# Redesigning a minibinder against a GCN5 family acetyltransferase

The target is a GCN5 family acetyltransferase from an unclassified Mesorhizobium.

Target sequence: MNIREANSADVEAISQLHIASAQQTYAHILPRSYLFERMPTERRLLWQERLMNPSRSEQHLVFVAENASREVCGFLAVVFDDTDPWGAFIHNLHIAATHQRRGIARRLLTEAVAQVPAAMLKKGVHLLVYEQNLNARALYDRLGGVVKEQVEESVDGEVPVYLLRYVWSSLSAFRCQVTQIERSAT

Starting binder sequence: MKEDILERLILPNGKTVAFAYYSEKEEKLIIFYKGKYKEEAEEFGKELKEKYGLDYEPIKLLND

Predicted starting complex, target first:
Amino acid sequence: MNIREANSADVEAISQLHIASAQQTYAHILPRSYLFERMPTERRLLWQERLMNPSRSEQHLVFVAENASREVCGFLAVVFDDTDPWGAFIHNLHIAATHQRRGIARRLLTEAVAQVPAAMLKKGVHLLVYEQNLNARALYDRLGGVVKEQVEESVDGEVPVYLLRYVWSSLSAFRCQVTQIERSAT
Amino acid sequence: MKEDILERLILPNGKTVAFAYYSEKEEKLIIFYKGKYKEEAEEFGKELKEKYGLDYEPIKLLND
């Protein structure tokens, strides 16, 4: 298992992992037509823009996890914006279904925390998770995150869905919890 | 064939806030935009409709 920063050669691997993960994880949350008909193209083009044209995108720092066969089996995208009142924003964290419960998420989160700029060391960490994504919420609850905000989203004019903002006000407390957590539970 | 970005909406600050591709299946332009730029995406869509003669549908990029 190797953690490294993503580059433009990773566009296809990250896109396919993100698409597959979202289709599997969000099947009961988001419309099937979006997940299977529009999202694959949306995600492919989004990752092309992020990794091939970073000066025109938000400043995502992206890490990949590679297995022994050098296949990308997980990734994390984090945004460091010193005007963000909550601190470091974990925008994406996805682990391939076949590689879950092996501590990959912990290692990616550890790397993201290690990269927090000096200007943001006294701030925390935050992320958004779909309200109905109960597995992810259980992990964030166990890490000591606190829900501070609900964000409404609407997909293709459908009934809105809700995201919860989990916040850790202390970077050091977050780091400690991430380090102590074992691989994702059964 | 894979779709590619046909046009980008790039603000004066150099950031891409929307991108458009032609969906052969839906026979229209799909415009994915960052959430706070809905009005700019609608203007972009109107400009693309004038330029290409194609209907358009703006779709907000999700926060996930």

All structures and outcomes here are computed predictions, and none has been confirmed by experiment.

## The binder's loops and tail

Round 1 substitutes L to N at position 6 and N to Q at position 63, yielding a binder predicted to be tighter. Near the binder's C-terminus, Q63 keeps N63's contacts with the target's H91, L128 and E153 and also reaches L163, perhaps thanks to its extra methylene. In an N-terminal loop, N6 only grazes the target's L45 and Q48, where L6 had no steady contact. Neither substitution can be credited alone, and both enter the parent, the best design so far.

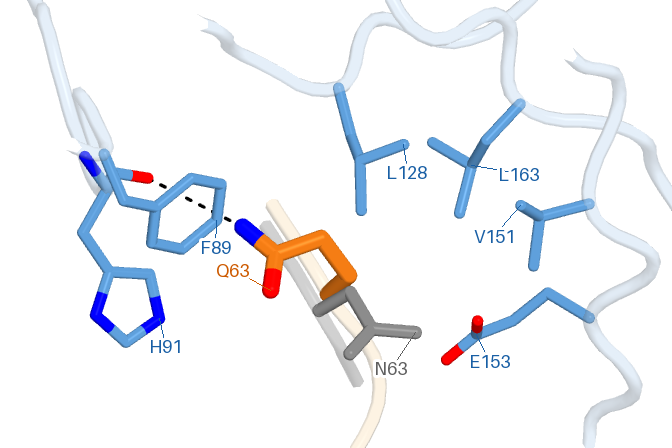
N to Q at position 63 near the target's H91, L128, E153 and L163, with the old side chain gray, the new one orange and target residues blue. Dashes in these pictures mark polar contacts in a single prediction; the text goes by what most predictions agree on, which may be fewer bonds.

Round 2 combines T to Q at position 16 with Q back to N at position 63, and the modelled grip is far less firm than the parent's. Loop residue T16 pairs its backbone with the target's R56 and hydrogen bonds to E49. Q16 keeps the E49 bond, but its backbone meets S57 instead. The whole binder shifts, leaving N63 just brushing the target's H91. Both substitutions are dropped.

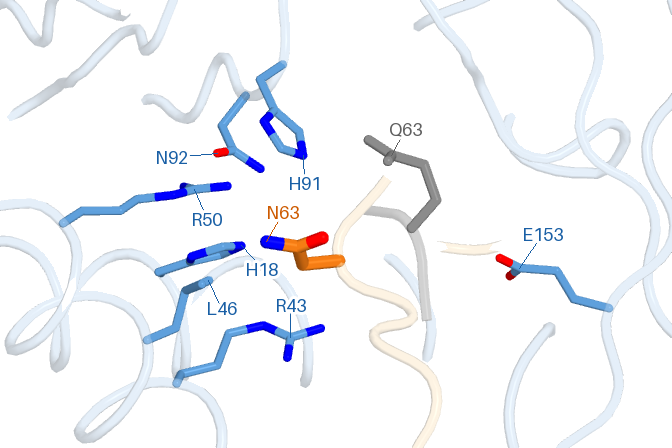
Q to N at position 63, with the target's H91, N92 and E153.

Following G to K at position 35 in round 3, the binder is predicted to bind much more weakly. This loop glycine has no steady target contact, and lysine only skims the target's V151 and E153. Yet the binder moves, and its I10 and K15 leave the target's R56. Glycine allows unusual backbone angles, so the loop may be reshaped, but the local contacts do not explain the loss. The parent stands.

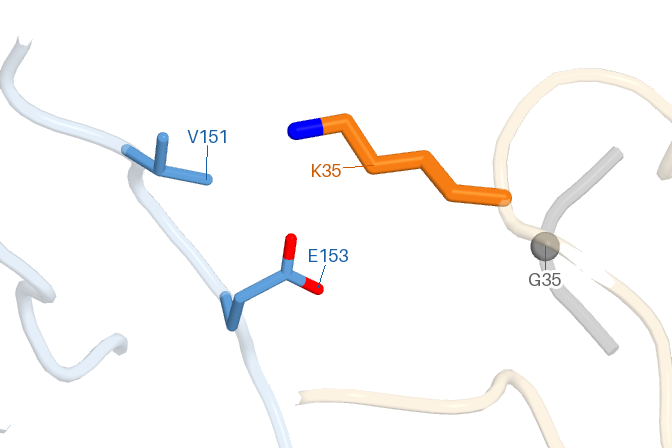
G to K at position 35, beside the target's V151 and E153.

## The strands facing the target's helices

Round 4 makes F to K at position 19 and Y to H at position 21, which sharply lowers predicted affinity. Both sit on the binder's second strand, where F19 lies against the target's L45, L46 and E49, and Y21 against T41 and L45. The variant docks differently, with K19 bonding to the backbone of the target's R56 and H21 resting on E49 and R56. Polar replacements probably suit the exposed leucines poorly, and neither is kept.

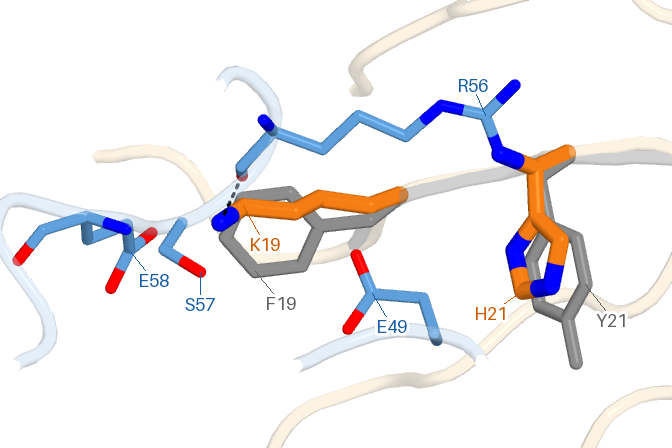
F to K at position 19 and Y to H at position 21 near the target's E49, R56 and S57, with the old binder laid onto the new pose.

Given F to L at position 19 and F to M at position 32 in round 5, expected binding is greatly diminished. L19 touches the same target residues as F19. On the third strand, M32 keeps the target's E42 and trades R38 for L45. Farther away, the binder's I10 and K15 lose the target's R56. Both replacements are hydrophobic, which suggests that the shape of a flat ring matters here too. The parent keeps its phenylalanines.

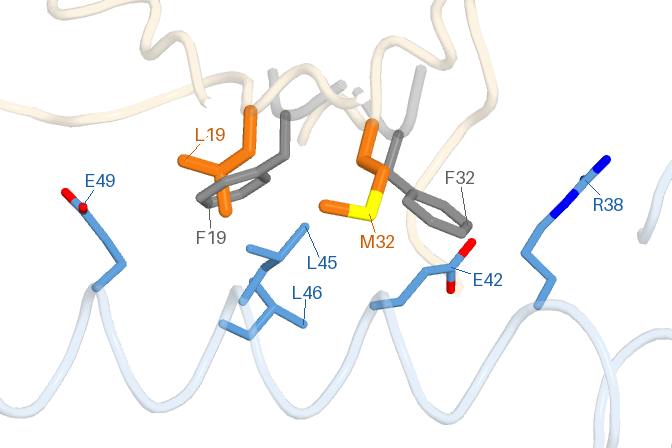
F to L at position 19 and F to M at position 32, against the target's R38, E42, L45, L46 and E49.

In round 6, I to Q at position 59 yields a tighter binder in the prediction. On the fourth strand, isoleucine simply leans on the target's R38. Glutamine hydrogen bonds to that arginine and lies against Y34, while the binder's I30 takes up packing on R38. An amide plausibly fits this charged surface better than a hydrocarbon does. Q59 joins the parent.

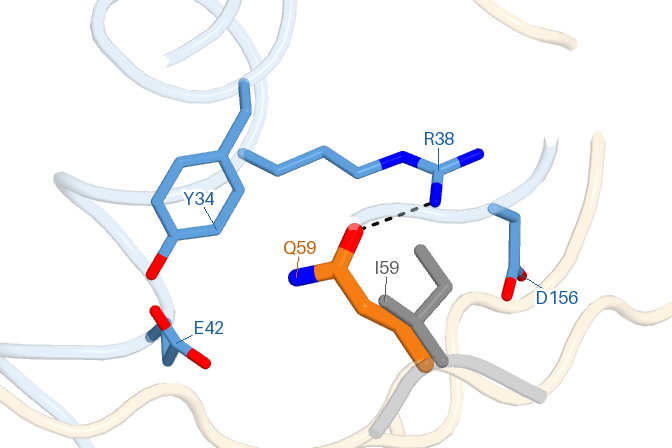
I to Q at position 59, among the target's Y34, R38 and E42.

## The binder's sheet and adjoining loops

Round 7 pairs T to V at position 16 with L to P at position 62, giving a much looser predicted grip. No reliable placement of the binder emerges, so only the old contacts can guide us. Valine lacks the hydroxyl that T16 can offer the target's E49. Proline would constrain the tail where L62 nestles among the target's L30, Y34, E153 and V155. Either could be responsible, and both are discarded.

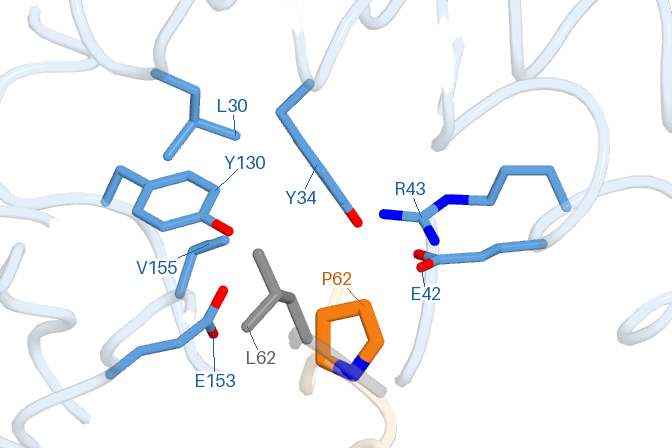
L to P at position 62, with the target's L30, Y34, E153 and V155.

Following F to W at position 32 and P to H at position 58 in round 8, modelled binding is weaker. W32 keeps the packing on the target's E42, adds a hydrogen bond to it and reaches L46. On the fourth strand, H58 remains as peripheral as proline, grazing the target's R38 and D156. The binder's L62, however, loses the target's V155. Extra local contacts do not guarantee a better overall fit, and the parent is unchanged.

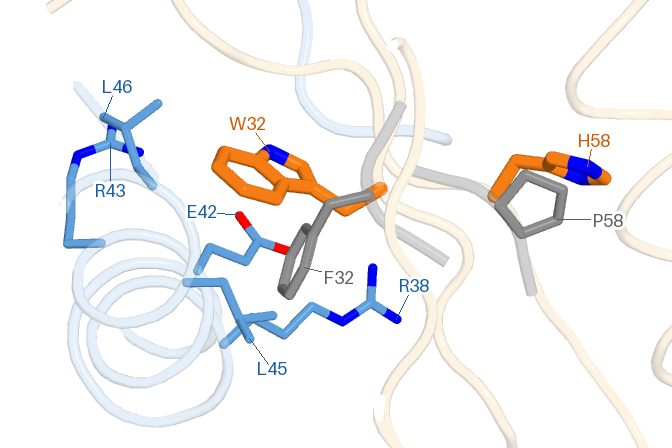
F to W at position 32 and P to H at position 58, with the target's R38, E42 and L46.

Round 9 tries F to K at position 19 with Q to T at position 63, and predicted affinity falls steeply. The binder finds no dependable docking position. Lysine again removes the ring covering the target's L45 and L46, while short, branched threonine may be unable to reach L128 and L163 as Q63 does. Their effects cannot be separated, and neither is carried forward.

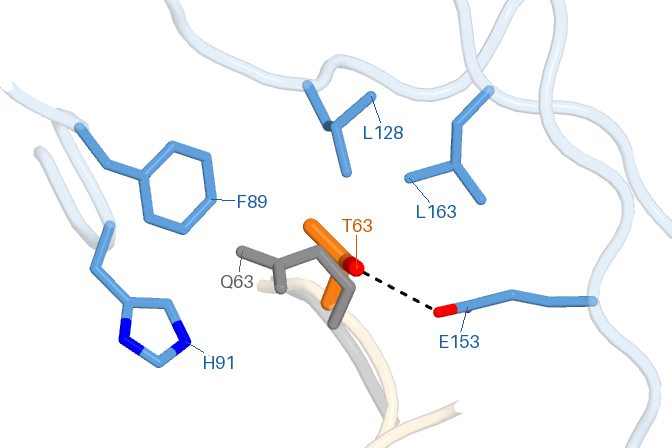
Q to T at position 63, near the target's H91, L128, E153 and L163.

Given Y to L at position 21 in round 10, expected binding is severely diminished. Y21 rests on the target's T41 and L45, whereas with leucine the complex cannot be placed with confidence. Because this substitution comes alone, it points to a need for tyrosine's ring, its hydroxyl or both. Y21 stays.

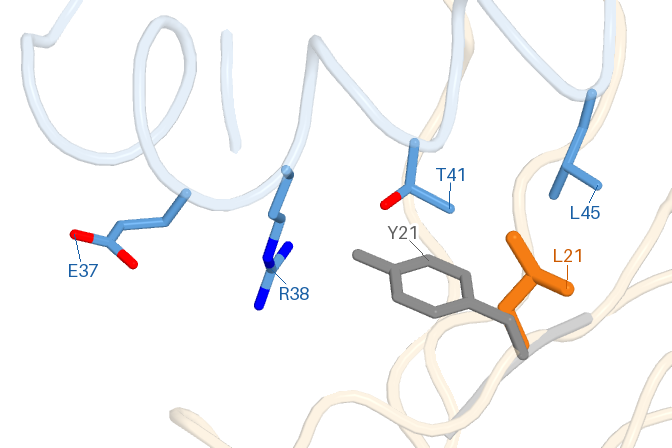
Y to L at position 21 near the target's R38, T41 and L45, with the variant laid onto the earlier design's pose.

In round 11, G to K at position 35 and P to V at position 58 yield a binder predicted to be tighter. K35 makes no steady target contact, and V58, like proline, scarcely meets the target's D156. Elsewhere the binder's F32 gains the target's L46, though its E26 comes close to the like-charged E37. Valine favors strands and may help the sheet settle, but the contacts leave the gain largely unexplained. K35 fared badly in round 3, so its effect seems to depend on the surrounding sequence. Both substitutions pass into the parent.

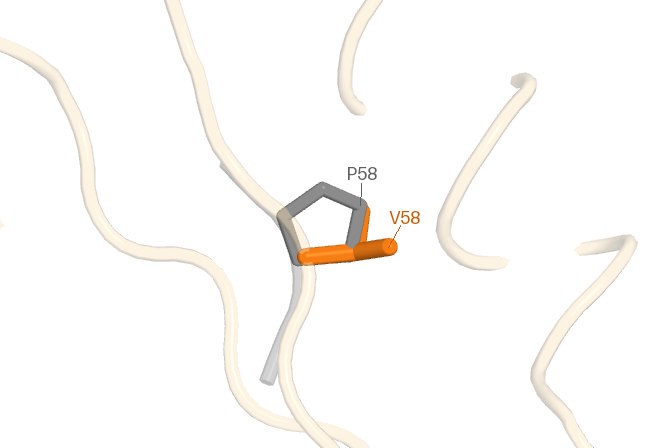
P to V at position 58, with no target residue close enough to be drawn.

## Around the target's E42, L45 and L46

Round 12 brings K to L at position 15 and F to M at position 32, and the modelled grip is less firm. Loop residue K15 hydrogen bonds to the backbone of the target's S55 and S57 and lies along R56, while L15 merely rests on S57. M32 holds the target's E42 and L45 but loses L46, as do the binder's F19 and L61. New contacts between the binder's D64 and the target's Y26 apparently cannot compensate, so the parent remains.

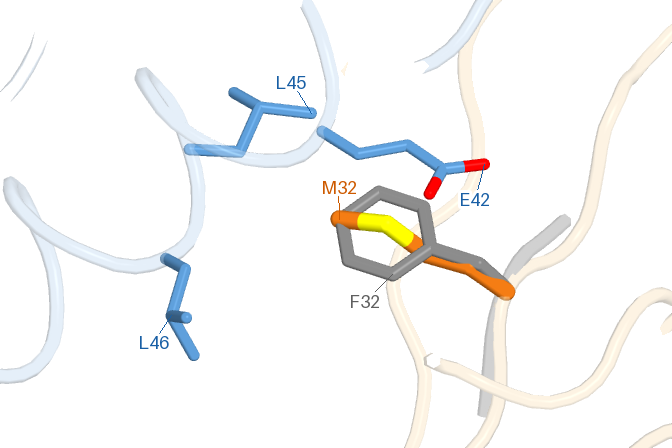
F to M at position 32, facing the target's E42, L45 and L46.

Following Y to H at position 21 in round 13, predicted binding is weaker. In this parent, Y21 spans the target's T41, E42 and L45 and hydrogen bonds to the backbone of R38. The smaller histidine retains only T41, and the binder's F32 and L61 slip off the target's L46. Tyrosine's length seems to count along with its aromatic character, and it is retained.

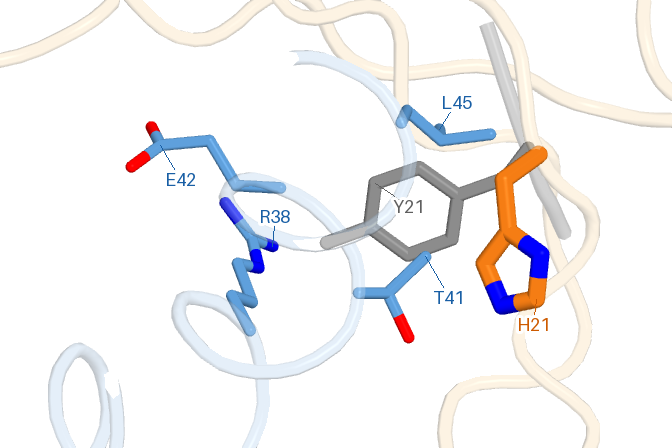
Y to H at position 21, with the target's R38, T41, E42 and L45.

Round 14 introduces F to K at position 32 and L to R at position 62, greatly lowering predicted affinity. K32 forms a salt bridge with the target's E42 but abandons L45 and L46. R62 forms another with the target's E153 and hydrogen bonds to Y130, but gives up L30. Salt bridges must repay the cost of stripping water from their charges, and these probably cannot also make up for the lost hydrophobic packing. Neither substitution is adopted.

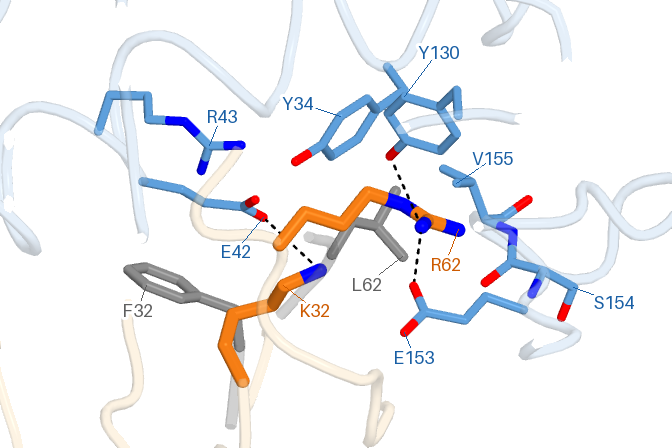
F to K at position 32 and L to R at position 62, with the target's Y34, E42, Y130 and E153.

Given K to E at position 15 and F to Y at position 32 in round 15, expected binding is much diminished. E15 loses lysine's bonds to the target's backbone and only brushes R56, despite their opposite charges. Y32 gains a hydrogen bond to the backbone of the target's R38 but loses L46, as do the binder's F19 and L61. The added hydroxyl may pull the ring out of place, though E15 could equally be responsible. The parent stands.

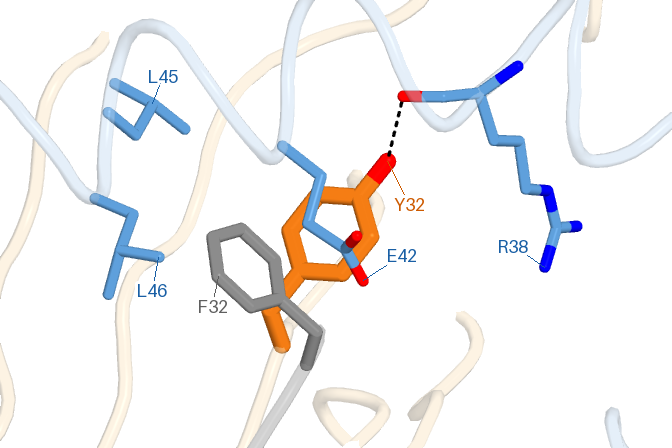
F to Y at position 32, beside the target's R38, E42, L45 and L46.

In round 16, F to R at position 19 yields a far looser predicted binder. Arginine keeps the target's L45 and forms a salt bridge with E49, but no longer covers L46, which the binder's F32 and L61 also lose. Made alone, this substitution suggests that a charge pair cannot replace the phenyl ring here, and F19 stays.

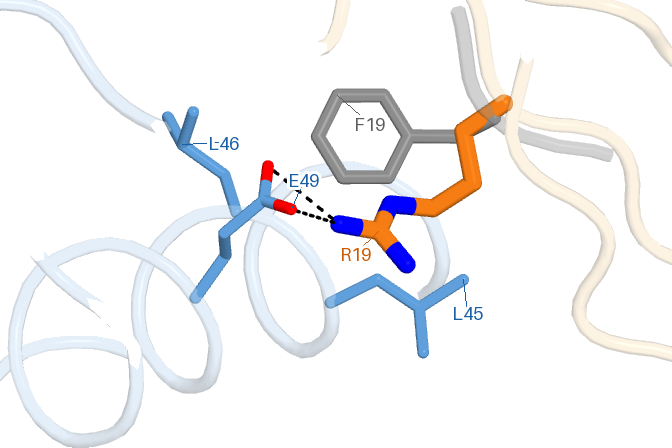
F to R at position 19, against the target's L45, L46 and E49.

## What the target wants from a binder

The best design comes from round 11 and carries N6, K35, V58, Q59 and Q63. It is predicted to bind far better than the starting binder, with a confidently modelled interface.

Final binder sequence: MKEDINERLILPNGKTVAFAYYSEKEEKLIIFYKKKYKEEAEEFGKELKEKYGLDYEVQKLLQD

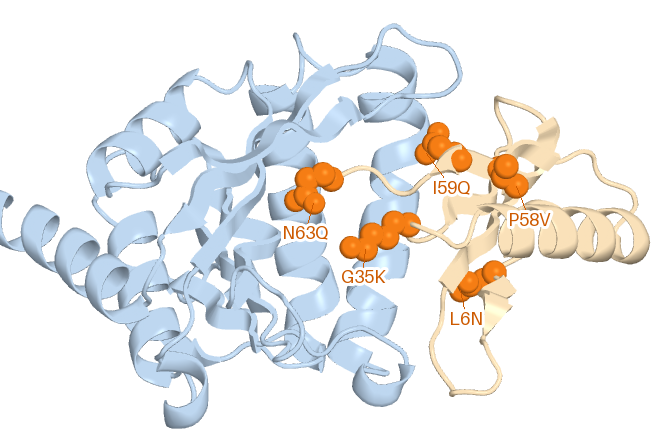
The final complex, with the target pale blue, the binder pale orange and side chains that differ from the start as orange spheres.

The predictions favor an aromatic center of binder residues F19, Y21 and F32 over the target's T41, E42, L45 and L46. Single substitutions support F19 and Y21 directly, while F32 was only ever changed alongside another position.

Around that center, they favor hydrogen-bonding side chains. The clearest case is the binder's Q59 against the target's R38 and E42. The binder's K15 and T16 hold the target's E49 and S55 to S57. In the tail, hydrophobic L62 meets the target's L30, Y34 and V155, and the long amide of Q63 reaches H91, L128 and L163. Evidence for these loop and tail positions comes only from paired substitutions.

The predictions disfavor shrinking the central rings, trading hydrophobic packing for salt bridges, and uncovering the target's L46, a recurring feature of weaker variants. Binder positions 35 and 58 make little contact, so substitutions there are best judged in the context of the whole design.